Engineer: The target is an archaeal HTH arsR-type domain-containing protein: MAIIGSAKKELLEAIGREPSHGYELSERVGISKSSVYDHLGDLFESDLVKFKKRGRRKVYELTDKGEKLLEALE

The starting nanobody, numbered sequentially along its chain, is: EVQLVESGGGLVQPGGSLRLSCVGSGRVISDNAMGWYRQAPGQEPEFLARILKFGLLFYADSVKGRFTISRDLAKSTVYLQMDYLKPEDTAVYYCNAGWVKGEGDAWGQGTQVTVSS

Analyst: None of these binders has been made or tested; all structures and binding effects are predictions.

Engineer: What does R50N do in the binder's CDR2?

Analyst: It is predicted to bind worse. In the starting design, our template, Arg50 lies against target Arg17 and hydrogen-bonds to its backbone. Asparagine may be too short to do the same, though the variant has no reliable pose to confirm that.

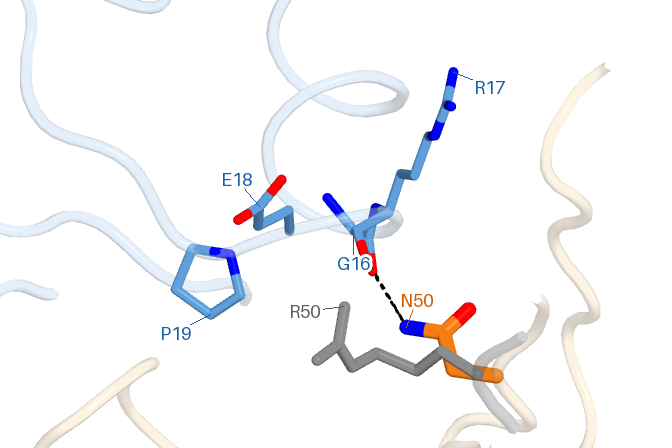
R50N beside target Gly16, Arg17, Glu18 and Pro19, with the old side chain gray, the new one orange and target residues blue. These views use one predicted model apiece and draw its polar contacts as dashes; the discussion ignores those that don't recur across predictions.

Engineer: And E103D, in CDR3?

Analyst: That is predicted to be neutral. Binder Glu103 has no consistent contact, and the shorter aspartate only grazes target Arg54. The template stays.

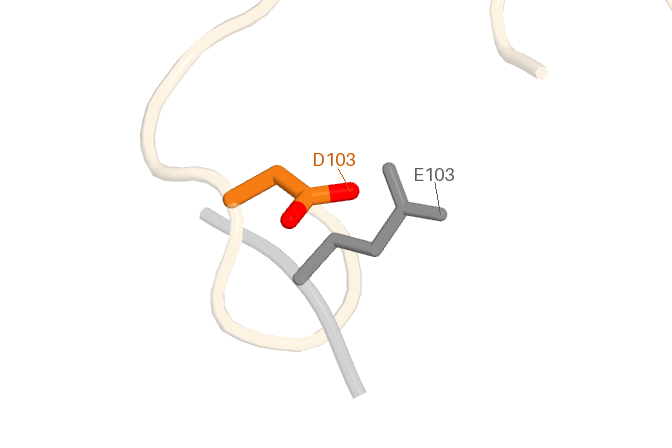
E103D, with no target residue near enough to draw.

Engineer: What about D105Y, in the same loop?

Analyst: It is predicted to be tolerated, without a gain. Binder Asp105 only brushes target Arg54, and tyrosine only brushes target Pro19, so there seems little to lose or win in this template.

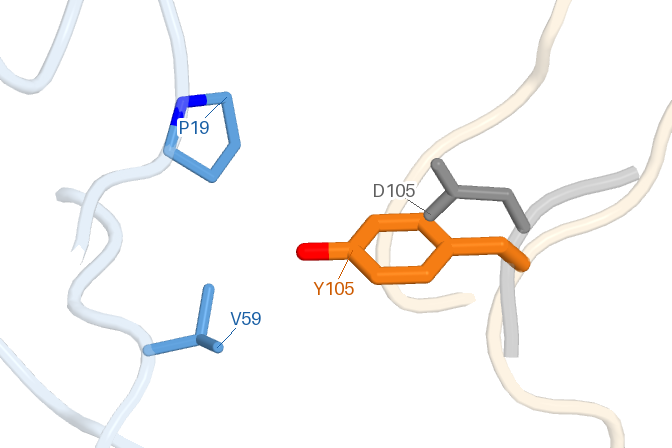
D105Y with target Pro19 and Val59.

Engineer: Suppose the edits are R50N/W99F.

Analyst: The variant is far less likely to bind, by the model. Besides removing Arg50, it shrinks CDR3's Trp99, which rests on target Lys50, Phe51, Lys52, Val59 and Glu61. No dependable pose emerges, but weakening both loops together could explain the size of the drop.

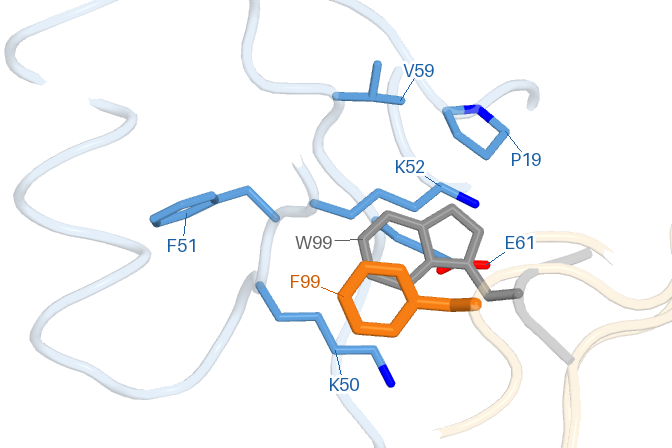
W99F with target Pro19, Lys50, Phe51, Lys52, Val59 and Glu61.

Engineer: How does R50K compare with the template?

Analyst: It is a poorer predicted binder. Lysine keeps the charge but hydrogen-bonds to the backbone of target Gly16 instead of Arg17. Neither it nor the binder's framework Phe47 now lies against Arg17. Arginine's longer reach and flat guanidinium group probably matter beyond charge.

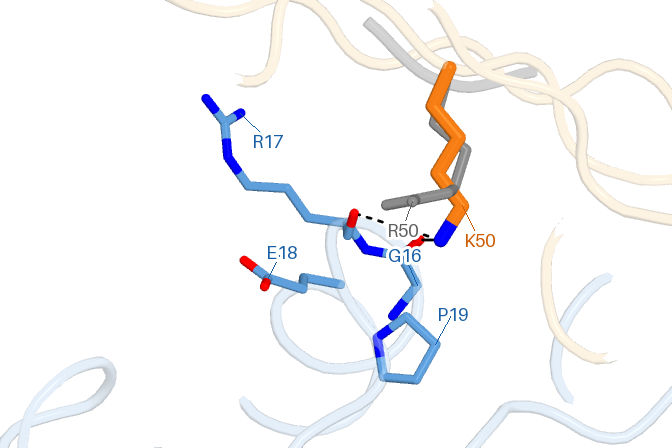
R50K with target Gly16, Arg17, Glu18 and Pro19.

Engineer: What happens with G98W/W99F in CDR3?

Analyst: The pair is predicted to be advantageous and becomes the template. Binder Gly98 hardly reached target Glu61, whereas Trp98 sits on target Pro19. Phe99 gives up tryptophan's contacts with target Lys50 and Phe51 and settles against Pro19, Lys52, Arg54 and Val59. Aromatic rings suit proline, valine and the hydrocarbon stems of basic residues.

Elsewhere, binder Asp105 gains a salt bridge to target Arg54 and binder Leu56 meets target Glu67, while binder Lys53 loses its packing against target Asp64. Neither edit can be credited alone.

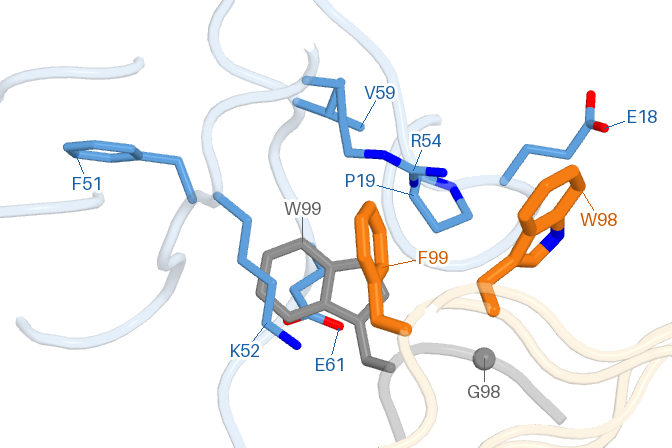
G98W/W99F with target Pro19, Lys52, Arg54, Val59 and Glu61.

Engineer: From that template, what does F54P/D105S do?

Analyst: It is predicted to be severely damaging, and its pose is uncertain. In CDR2, Phe54 covers Asp64, Glu67 and Lys68 on a target helix, and its backbone hydrogen-bonds to Glu67. Proline has neither an aromatic ring nor a backbone NH, and serine cannot form Asp105's salt bridge. Either edit could be responsible.

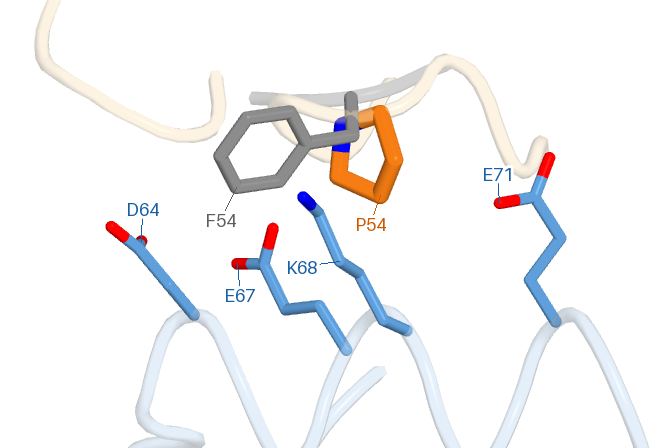
F54P with target Asp64, Glu67, Lys68 and Glu71.

Engineer: And E103D on this template?

Analyst: Here it is predicted to be beneficial, and the template now carries G98W/W99F/E103D. Binder Glu103 had no stable contact, while Asp103 makes a backbone hydrogen bond with target Arg54. The same edit was neutral earlier, so the changes at 98 and 99 may position the loop to benefit from it.

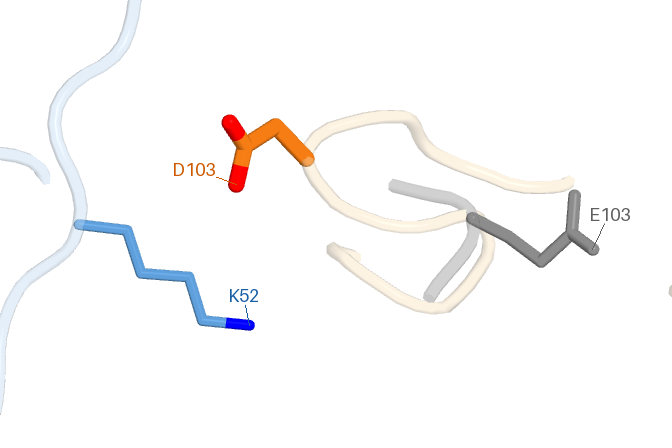
E103D near target Lys52, with the old binder overlaid on the new pose.

Engineer: What about D105E?

Analyst: The variant is predicted to bind worse, although glutamate keeps the salt bridge to target Arg54. That arginine now lies against binder Trp98 instead of Phe99. The extra methylene may disturb the packing around it.

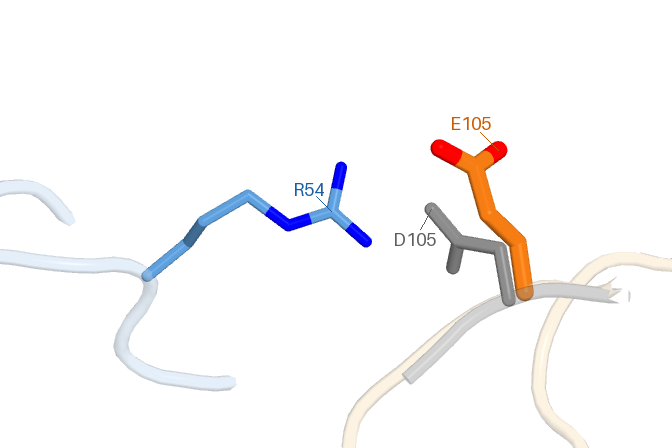
D105E with target Arg54.

Engineer: How does F58Y/D105S fare?

Analyst: It is a much poorer predicted binder. CDR2's Phe58 rests on target Glu13, Gly16 and Arg17, and tyrosine loses Glu13. Ser105 scarcely reaches target Arg54, so the salt bridge goes. Binder Phe99 also leaves Arg54, and binder Phe47 leaves target Glu18. The two edits' effects cannot be separated.

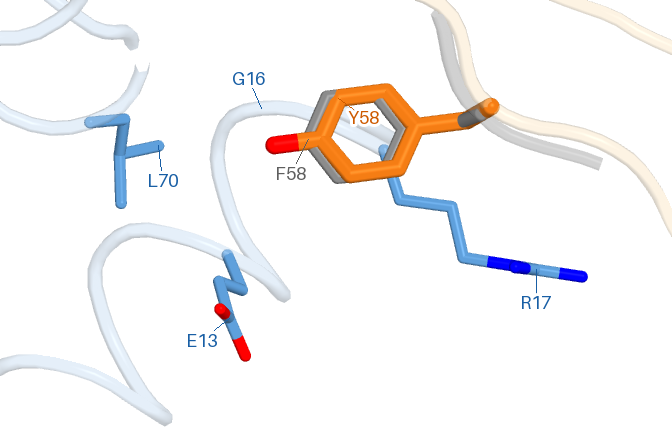
F58Y with target Glu13, Gly16, Arg17 and Leu70.

Engineer: And F58H by itself?

Analyst: It is predicted to be strongly deleterious. Histidine keeps target Gly16 and Arg17 but loses Glu13. A smaller, more polar ring probably covers this helix less well, particularly at Gly16, where the lack of a side chain leaves a flat surface.

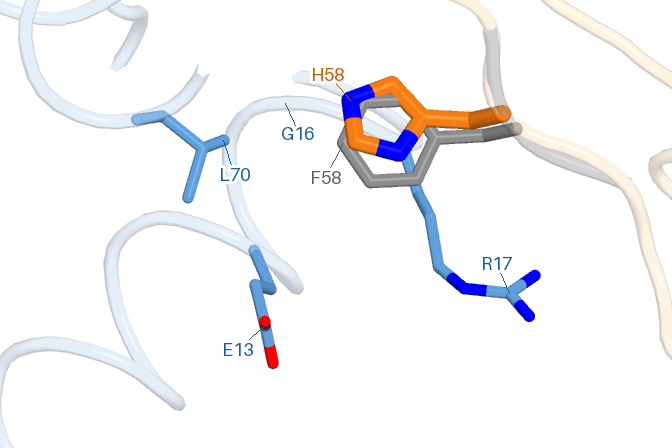
F58H with target Glu13, Gly16, Arg17 and Leu70.

Engineer: What comes of F99N/D105E?

Analyst: The model makes it far less likely to bind. In the template, Phe99 spans target Pro19, Lys52, Arg54, Val59 and Glu61. Asparagine hydrogen-bonds to Lys52 and Glu61 but packs only against Glu61, leaving Val59 to binder Trp98. Glu105 makes no salt bridge to target Arg54. The drop exceeds that of D105E alone, suggesting that polar bonds do not replace the ring.

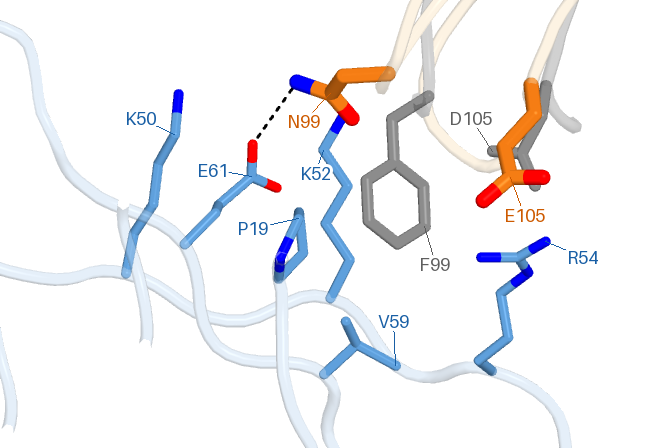
F99N/D105E with target Pro19, Lys52, Arg54, Val59 and Glu61.

Engineer: Consider W98Y/F99L.

Analyst: That is predicted to bind much worse. Tyr98 keeps target Pro19 and adds Arg54 and Glu61, and binder Val100 gains a backbone hydrogen bond with target Lys52. But Leu99 only skims Lys52, and the binder's framework Tyr37 and Phe47 come away from target Glu18. The new contacts apparently do not compensate, though neither edit is isolated.

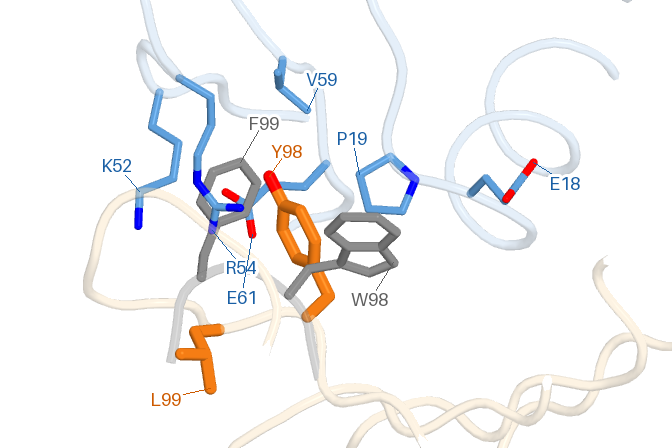
W98Y/F99L with target Glu18, Pro19, Lys52, Arg54, Val59 and Glu61.

Engineer: What does R50E do?

Analyst: It is predicted to be highly damaging, with no trustworthy pose. Glutamate cannot donate a hydrogen bond to the backbone of target Arg17 as arginine can, and it may also be repelled by target Glu18.

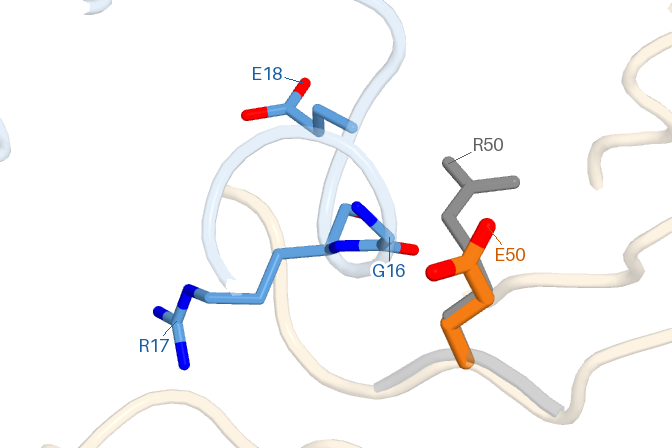
R50E with target Gly16, Arg17 and Glu18, the variant overlaid on the earlier design's pose.

Engineer: And L52I/F99K?

Analyst: This variant is far less likely to bind, by the model. CDR2's Leu52 fits against target Gly16 and Glu67, and isoleucine branches closer to the backbone, while lysine removes the ring at 99. With no settled pose, neither effect can be traced.

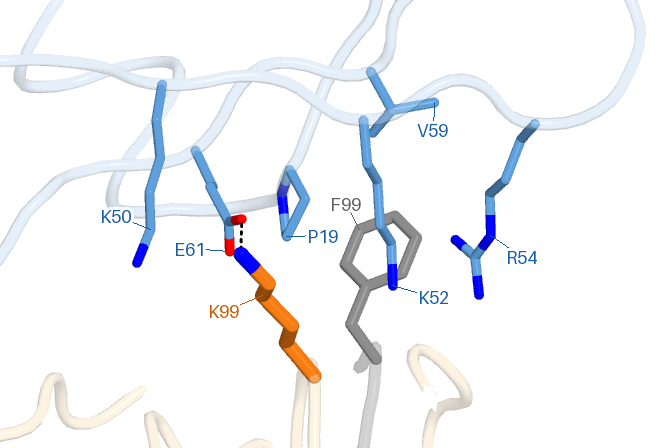
F99K with target Pro19, Lys50, Lys52, Arg54, Val59 and Glu61.

Engineer: What about F99K alone?

Analyst: It is a far poorer predicted binder, so the previous result need not implicate isoleucine. Lys99 trades the ring's packing for a backbone hydrogen bond with target Lys52, and its charge may be unwelcome beside Lys52 and Arg54. Binder Trp98 picks up target Arg54, Val59 and Glu61, but binder Tyr37 and Phe47 lose target Glu18.

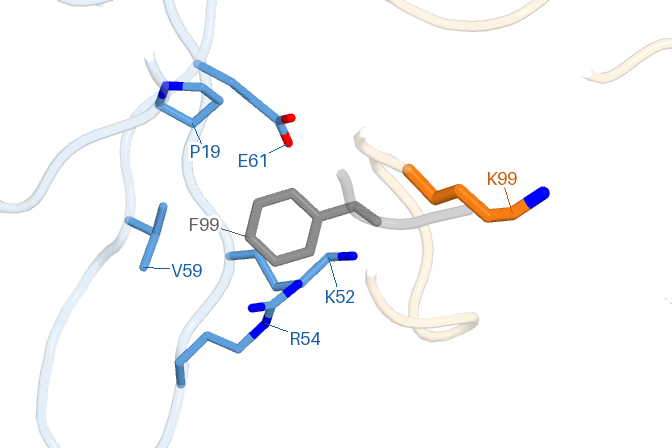
F99K with target Pro19, Lys52, Arg54, Val59 and Glu61.

Engineer: How does F54K do in CDR2?

Analyst: It is predicted to be markedly deleterious. Lysine touches the same target residues, Asp64, Glu67 and Lys68, and keeps the backbone hydrogen bond to Glu67, so the contacts do not explain the result. A flexible chain may simply cover the helix less well than a ring.

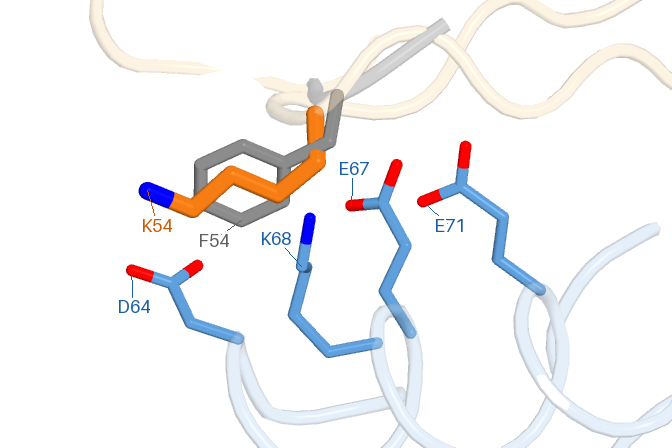
F54K with target Asp64, Glu67, Lys68 and Glu71.

Engineer: And F99M?

Analyst: The variant is predicted to bind far worse. Methionine packs only against target Lys52, with a backbone hydrogen bond there. Binder Trp98 takes up target Val59, and binder Tyr37 and Phe47 again lose target Glu18. Hydrophobicity alone seems insufficient at 99.

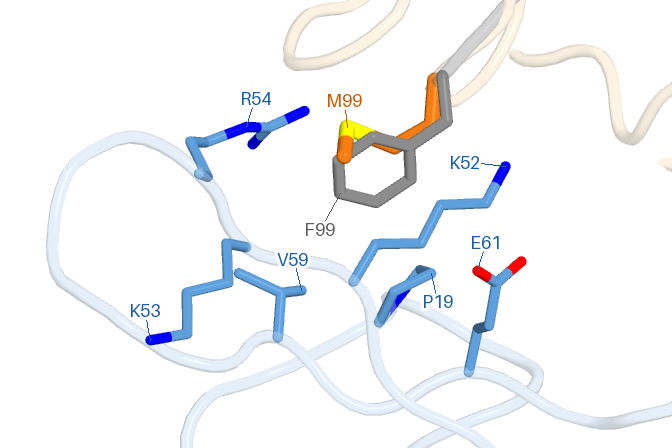
F99M with target Pro19, Lys52, Arg54, Val59 and Glu61.

Engineer: What does F54Y/F58H give?

Analyst: A much poorer predicted binder, without a reliable pose. The edits alter the rings resting on both target helices. F58H alone already caused a large predicted loss, so the effect of tyrosine at 54 remains unknown.

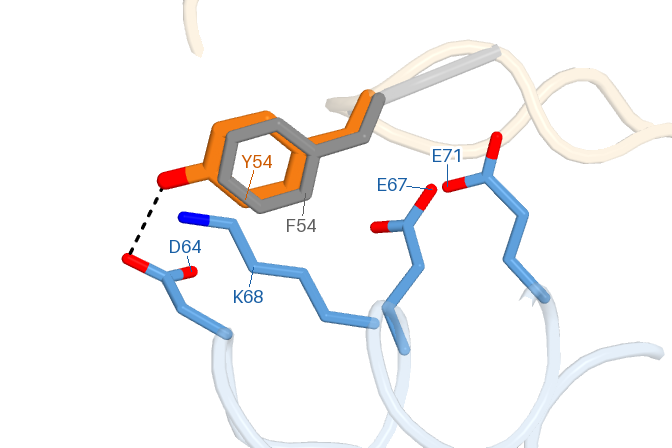
F54Y with target Asp64, Glu67, Lys68 and Glu71.

Engineer: Which design is best overall?

Analyst: The template carrying G98W/W99F/E103D. It is predicted to bind far better than the start, with moderate confidence in its interface: EVQLVESGGGLVQPGGSLRLSCVGSGRVISDNAMGWYRQAPGQEPEFLARILKFGLLFYADSVKGRFTISRDLAKSTVYLQMDYLKPEDTAVYYCNAWFVKGDGDAWGQGTQVTVSS

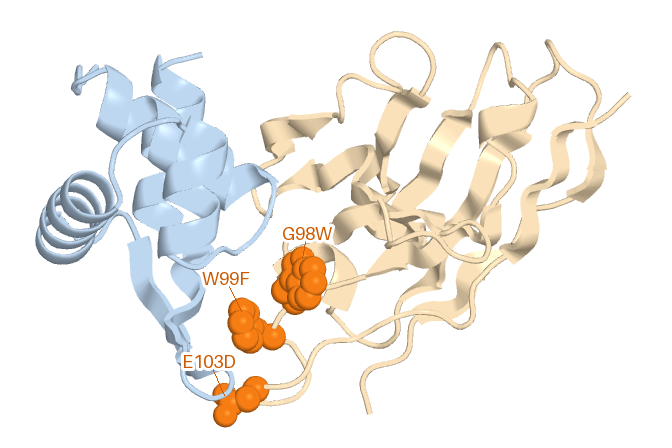
The final complex, with the target pale blue, the binder pale orange and side chains that differ from the start as orange spheres.

Engineer: What does this target want from a binder?

Analyst: On the helices, the predictions favor the original CDR2: arginine at 50 for the backbone of target Arg17, phenylalanine at 58 over target Glu13, Gly16 and Arg17, and phenylalanine at 54 over target Asp64, Glu67 and Lys68. The backbone of binder residues 53 to 55 hydrogen-bonds to Glu67, and binder Lys53 pairs with Asp64. Framework Tyr37 and Phe47 meet target Glu18, though neither was edited.

In CDR3, they favor Trp98 and Phe99 together, covering target Pro19 and the strand residues Lys52, Arg54, Val59 and Glu61. With that pair in place, they favor aspartates at 103 and 105, which engage Arg54 through a backbone hydrogen bond and a salt bridge, respectively.

They argue against asparagine, lysine or glutamate at 50, lysine at 54, histidine at 58, a nonaromatic side chain at 99 and lengthening Asp105 to glutamate. Keeping only the charge or only the hydrophobicity is not enough at 50, 99 or 105, where the predictions appear to depend on side-chain shape as well.